# Shaping a minibinder for ribulose-phosphate 3-epimerase

An isoleucine sits between an asparagine and a serine in a loop of ribulose-phosphate 3-epimerase: a branched, greasy side chain with a polar neighbour on either side. What should a 64-residue helical binder offer such a surface?

The target sequence: MRPLIAPSVLASDFANLQSEVEMLNTSQADWLHIDIMDGRFVPNISFGFPVMQAIKKHAQKPMDVHLMIVEPELYIEQFRAAGADVISVHIEACNHLHRTIQQIKATGAKAGVAVNPHTSVSLLDDIIADLDLVCLMSVNPGFGGQKFIENTYRKTEALKNLILQRNSQALIEIDGGVNQQNARALLDSGADVLVAGSFVFSAQDPIATIANLKNVLK

The starting binder: MTDEEFDRAMEEAFADLDFEAMQELMAEMTPESNHEVFAALLIDEKSALEKVREIRRRREAAAQ

In silico complex, binder last:
Amino acid sequence: MRPLIAPSVLASDFANLQSEVEMLNTSQADWLHIDIMDGRFVPNISFGFPVMQAIKKHAQKPMDVHLMIVEPELYIEQFRAAGADVISVHIEACNHLHRTIQQIKATGAKAGVAVNPHTSVSLLDDIIADLDLVCLMSVNPGFGGQKFIENTYRKTEALKNLILQRNSQALIEIDGGVNQQNARALLDSGADVLVAGSFVFSAQDPIATIANLKNVLK
Amino acid sequence: MTDEEFDRAMEEAFADLDFEAMQELMAEMTPESNHEVFAALLIDEKSALEKVREIRRRREAAAQ
């Protein structure tokens, strides 16, 4: 069982965005992870539709879009039009999560839900069967330099059990502090998709680093 | 940082798509103002810059 690898483009060199995307195209990466931050749900802002469109122009792999924004229902169609193949919203930002998930599905995108470190996966019990993806934050969203949160292993296992119990098709994505040292334990806990940012882009050989994560069980 | 220095730094960050500089400057604004700039940036950088100028005009007016 090999994980899906979704390098976080936010950690790449934006002065050379085309070459960074082209490197990911040639790598064993499966998805391009796109972090959207609005300065209100999280204390930082990232980028909007022009940058997404520039990434889409060169990308040969699905765009996995993670919305760290308040009131995401106002923007879902625009994010789909800008090239999102997967759209994840934070449960903490959605007063009407079920409606928002159906809105995402109506665009043709895969629908995901992201969950902050403090939020119990049990809150997904009644909606997990409608999801394509659950993104567990293994750091607090919105800023870097954070250590991997060890409770993520327990949450991943609990979420996997819930997915099985409800006969859900949802994949489990882990976002934050993923590296070579924790990747096997995350897969053993039930993770399907590993998001890696600085671990990949600060490496001397990003392509080899992605391959090592992809083959961590070997 | 003075208001004039802030304006110039913000204009440069948006013009260059310097996200590191944008993040640092956004830390000096309110979450509500940051979200207004984000919504404008979704359209384009020119709209975001106009929103920054509008927000600063409100701040100047409130300080009088």

All structures and outcomes here are computed rather than measured, with each change judged by its predicted interface. Each trial modifies the parent sequence, the best design up to that point, and is compared with it.

## 1. Glu11Trp

Is Glu11Trp, in the binder's first helix, beneficial, detrimental or neutral? Detrimental, the prediction says. A large aromatic ring replaces an acid, but neither version settles reliably on the target, so no contact explains the result.

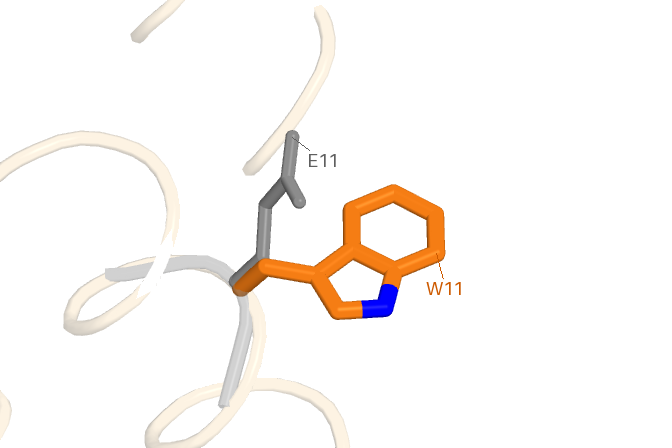
Glu11Trp, with the old binder laid onto the new pose, the old side chain gray and the new orange; target residues, blue elsewhere, are too distant to draw. Only one of the repeated predictions is pictured each time, with dashes for its possible hydrogen bonds; a bond that most other predictions lack is treated as absent in the text.

## 2. Leu41Arg

Does Leu41Arg, in the third helix, raise predicted binding? It doesn't; it lowers it. Trading a hydrophobic side chain for a charged one might disturb the binder's own packing, but both placements are too uncertain to tell.

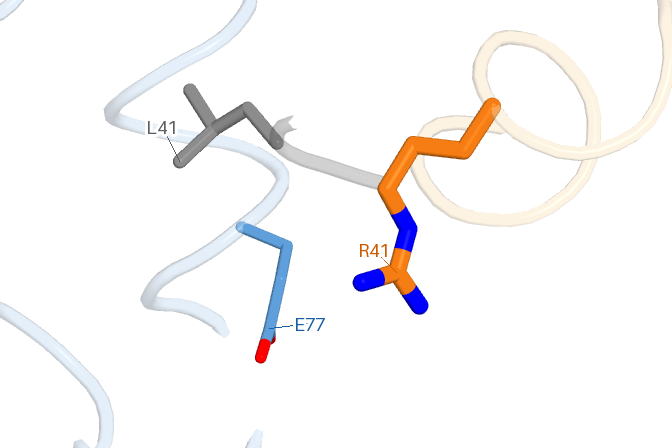
Leu41Arg with target Glu77, the old binder laid onto the new pose.

## 3. Phe38Trp and Asp44Gly

Will the target be bound less tightly after Phe38Trp in the third helix and Asp44Gly in the following loop? Yes, less tightly, by prediction. One change enlarges a ring and the other removes a charge. Without a dependable complex, we cannot explain the loss or assign it to either.

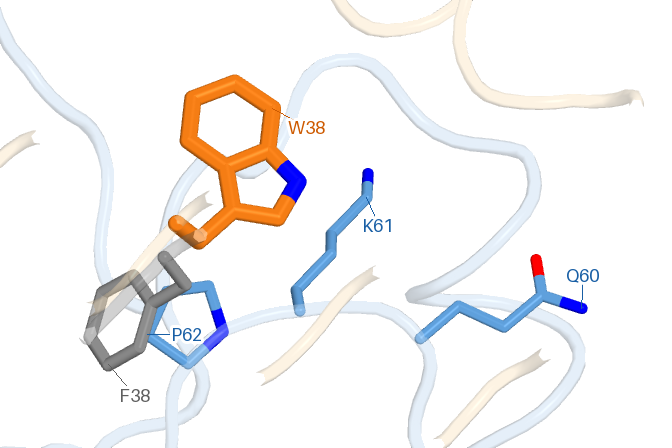
Phe38Trp with target Gln60, Lys61 and Pro62, the old binder laid onto the new pose.

## 4. Asn34Arg and Phe38Trp

Which label fits Asn34Arg with Phe38Trp, both in the third helix: beneficial, detrimental or neutral? The computed answer is detrimental. With both side chains enlarged, the binder still has no clear placement to interpret, and the starting design remains the parent sequence.

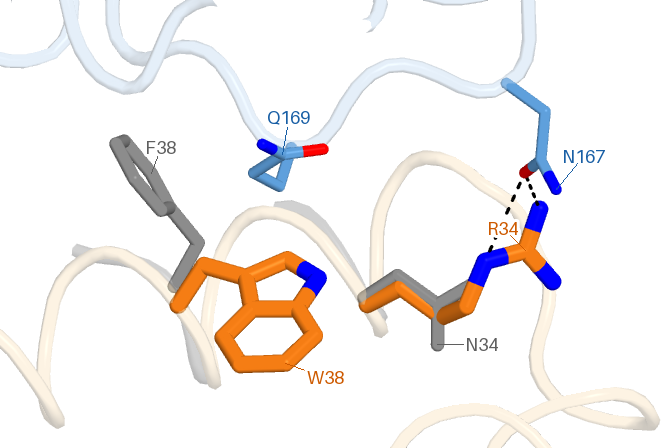
Asn34Arg and Phe38Trp with target Asn167 and Gln169, the old binder laid onto the new pose.

## 5. Asn34Arg

Does Asn34Arg alone raise predicted binding? It does, greatly, and the change is carried forward. The previously unsettled binder now takes a definite position, with Arg34 lying against target Gly39 and Pro43 and hydrogen bonding to their backbones. Arginine's length and multiple donors probably let it bridge carbonyls that asparagine cannot.

Trial 4 differs only by Phe38Trp, so alongside Arg34, tryptophan is much the poorer choice there.

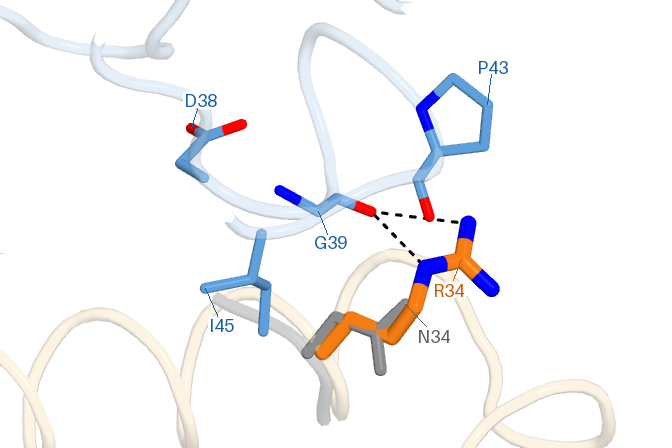
Asn34Arg with target Asp38, Gly39, Pro43 and Ile45.

## 6. His35Arg and Leu42Met

Will the target be held less tightly after His35Arg and Leu42Met in the third helix? Yes, far less tightly, in the prediction. Beforehand, binder His35 hydrogen bonds to target Asp38 and touches Arg40 and Val70, while binder Leu42 rests on target Phe49 and Tyr75. With two longer, more flexible side chains, the placement becomes uncertain. Either change could be responsible.

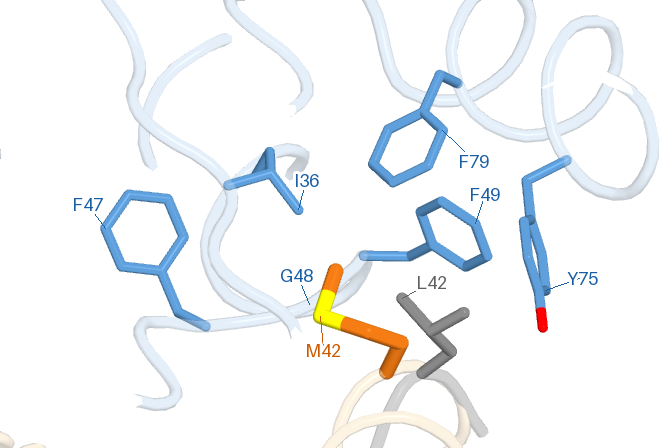
Leu42Met laid onto the earlier pose, with target Ile36, Phe47, Gly48, Phe49, Tyr75 and Phe79.

## 7. Val37Met

Would you call Val37Met, in the third helix, beneficial, detrimental or neutral? Strongly detrimental, as modelled. Binder Val37 sits against target Ile45, whereas the methionine variant finds no reliable position. Both residues are hydrophobic, which suggests that valine's compact shape is what suits this spot.

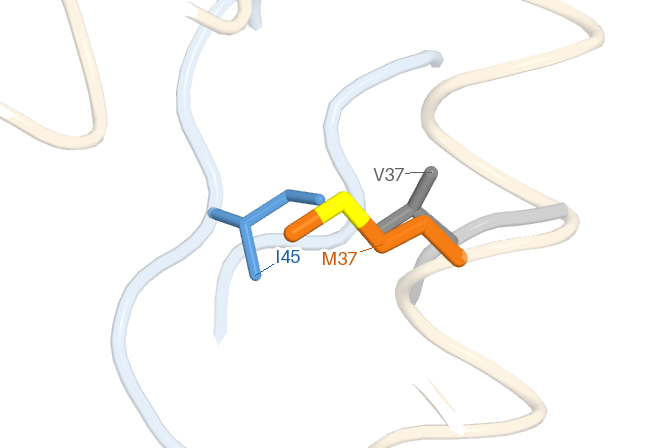
Val37Met with target Ile45.

## 8. Phe19Met and Gln23Asn

Do Phe19Met and Gln23Asn, in the second helix, raise expected binding? They do, and both enter the parent sequence. Binder Phe19 touches target Leu10, Phe14, Ser46 and Phe47, of which Met19 keeps only Ser46. Binder Gln23 hydrogen bonds to target Asn44; the shorter Asn23 stays against that residue but bonds to the backbone of target Ile45.

The new bond may anchor the loop better, though neither change is tested alone. Notice that a design can improve while a side chain gives up contacts.

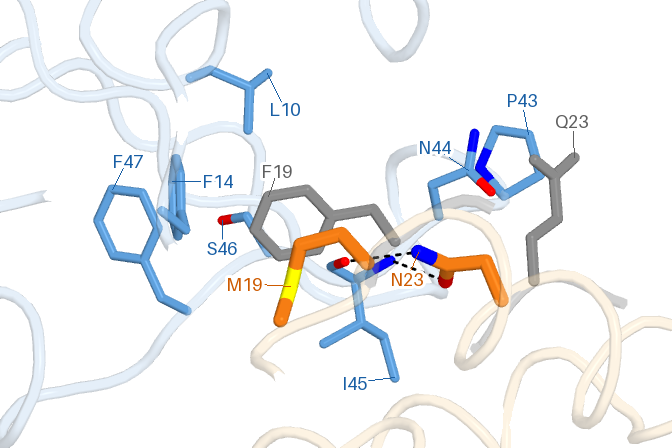
Phe19Met and Gln23Asn with target Leu10, Phe14, Pro43, Asn44, Ile45, Ser46 and Phe47.

## 9. Leu17Asn and Asp44Tyr

Will the grip loosen after Leu17Asn and Asp44Tyr, both in binder loops? Yes, it is predicted to loosen sharply. Binder Leu17 lies against target Phe14 and Val51, while binder Asp44 only grazes target Pro50. The variant has no trustworthy placement. A polar amide plausibly suits leucine's greasy patch poorly, but the bulky tyrosine may also contribute.

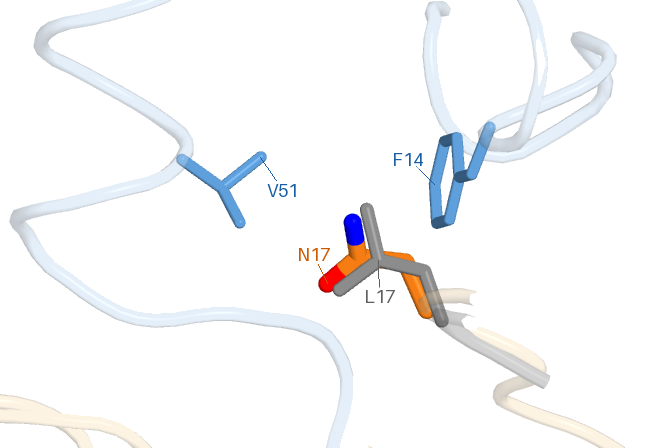
Leu17Asn with target Phe14 and Val51.

## 10. Met22Val

Is Met22Val, in the second helix, beneficial, detrimental or neutral? Beneficial, by computation, and it is kept. Binder Met22 touches target Ile45, yet Val22 makes no lasting target contact. Meanwhile, binder Met19 gains contact with Ile45, and binder Leu17 loses target Phe14. The benefit may be indirect, with the smaller residue leaving Met19 room to settle.

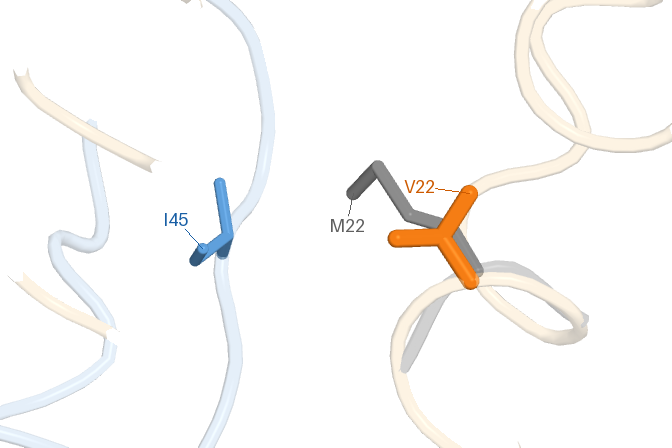
Met22Val with target Ile45.

## 11. His35Arg

Does His35Arg by itself raise predicted binding? It doesn't; it lowers it. Arginine retains target Arg40 and Val70, adding a salt bridge to target Glu71 and a hydrogen bond to Tyr75. However, it gives up histidine's hydrogen bond and packing with target Asp38, which appear to be worth more.

The steeper fall in trial 6 hints that Leu42Met also costs something, although the parent sequences differ.

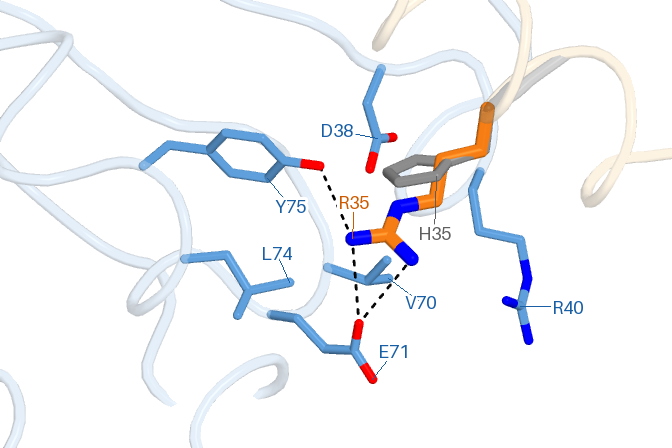
His35Arg with target Asp38, Arg40, Val70, Glu71, Leu74 and Tyr75.

## 12. Asn23Asp

Will the target be bound less tightly after Asn23Asp? Yes, far less tightly, as modelled. Binder Asn23 touches target Asn44 and bonds to the Ile45 backbone; with aspartate, the complex becomes uncertain. The shapes are nearly identical, but aspartate carries a negative charge and lacks the amide donor, a likely mismatch for a backbone carbonyl.

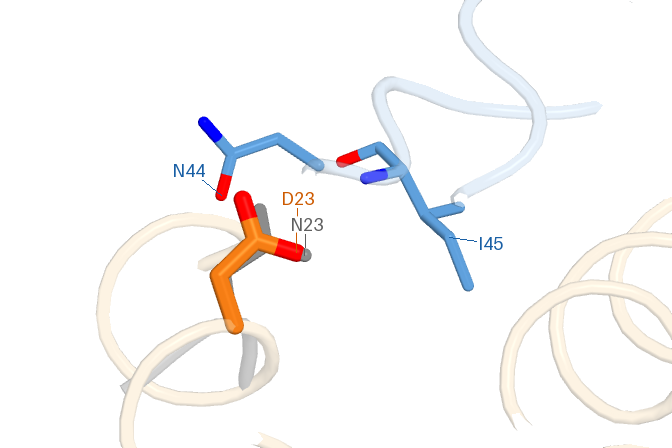
Asn23Asp laid onto the earlier pose, with target Asn44 and Ile45.

## 13. Arg34Tyr

Which label suits Arg34Tyr: beneficial, detrimental or neutral? Severely detrimental, the prediction says. Arginine's bonds to target Gly39 and Pro43 give way to an unsettled complex. Tyrosine is also large, but a rigid ring with one hydroxyl presumably cannot bridge the same backbone groups.

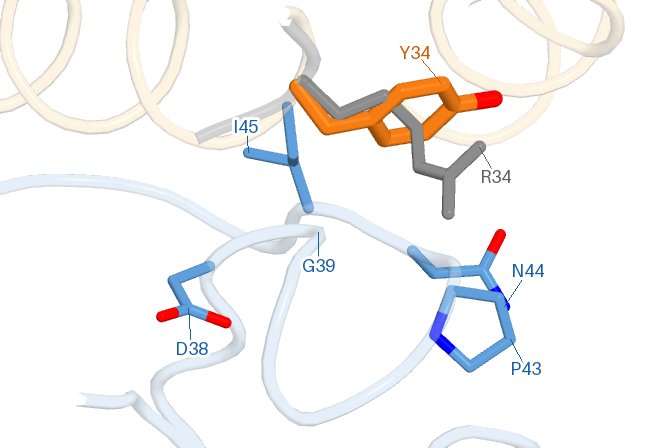
Arg34Tyr with target Asp38, Gly39, Pro43, Asn44 and Ile45.

## 14. Asn23Glu and Leu25Tyr

Do Asn23Glu and Leu25Tyr, in the second helix, raise computed binding? They don't; they lower it greatly. Binder Glu23 still touches target Asn44 but lacks the bond to the Ile45 backbone, and neither residue at binder position 25 steadily meets the target. Binder Met19 shifts from target Ile45 to Leu10, while binder Leu17 picks up target Phe14 and Phe47.

The missing donor would fit trial 12, though an indirect effect of Tyr25 remains possible.

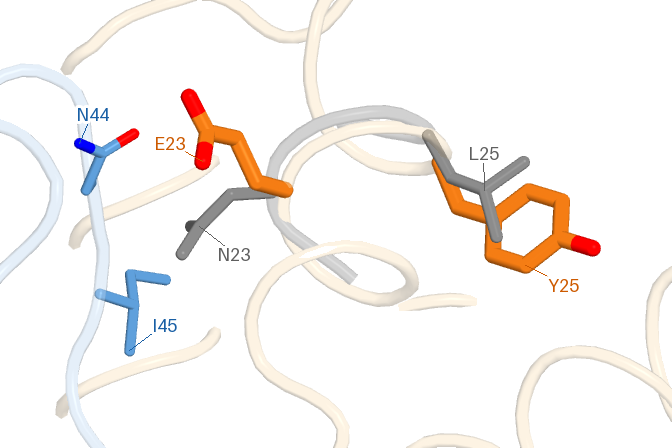
Asn23Glu and Leu25Tyr with target Asn44 and Ile45.

## 15. Glu32Ser and Phe38Gln

Will binding weaken after Glu32Ser and Phe38Gln in the third helix? Yes, a large loss is predicted. Binder Glu32 merely brushes target Arg40, whereas binder Phe38 nestles among target Ile36, Met37, Asp38, Ile45 and Ile69. The variant no longer docks convincingly. Removing the ring from that mostly hydrophobic cluster is the likelier cause, but this pairing cannot prove it.

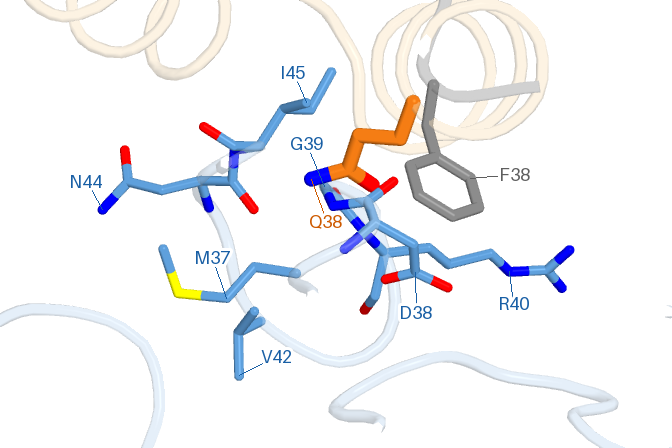
Phe38Gln laid onto the earlier pose, with target Met37, Asp38, Gly39, Arg40, Val42, Asn44 and Ile45.

## 16. Arg34Pro

Is Arg34Pro beneficial, detrimental or neutral? Heavily detrimental, by prediction. Arginine's hold on target Gly39 and Pro43 disappears, along with any reliable placement. Proline has no hydrogen bond donor and may also distort the third helix.

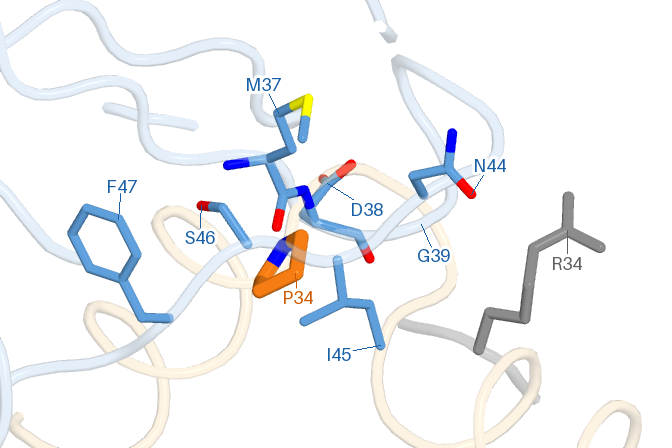
Arg34Pro laid onto the earlier pose, with target Met37, Asp38, Gly39, Asn44, Ile45, Ser46 and Phe47.

## What does this target want?

The best design carries Phe19Met, Met22Val, Gln23Asn and Asn34Arg. Its interface is confidently modelled, and its predicted binding is far better than the starting binder's.

Its sequence: MTDEEFDRAMEEAFADLDMEAVNELMAEMTPESRHEVFAALLIDEKSALEKVREIRRRREAAAQ

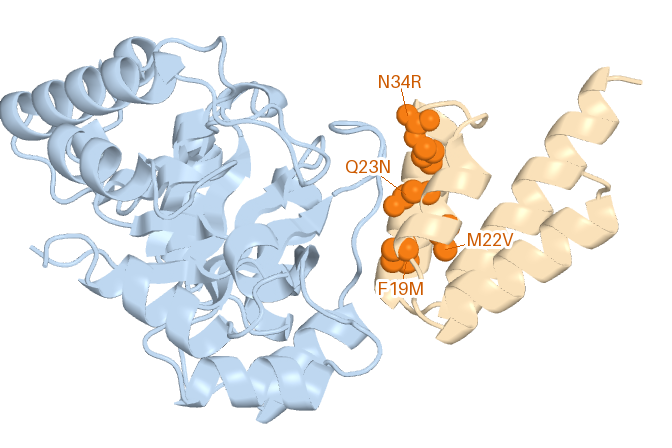
The whole final complex, with the target pale blue, the binder pale orange and side chains that differ from the start as orange spheres.

The predictions favor hydrogen bond donors that reach the target's loop backbone: arginine at binder position 34 for Gly39 and Pro43, and asparagine at 23 for Ile45. They also prefer histidine to arginine at 35, facing target Asp38.

Around these bonds they favor fitted hydrophobic packing. Binder Met19, Met26, Val37 and Phe38 surround target Ile45, with a small valine at 22 standing back. Binder Leu17 meets target Val51, and binder Leu42 meets target Gly48, Phe49 and Tyr75, although neither leucine is tested alone.

They argue against tyrosine or proline at binder position 34, an acid at 23, methionine at 37, and tryptophan or, less certainly, glutamine at 38.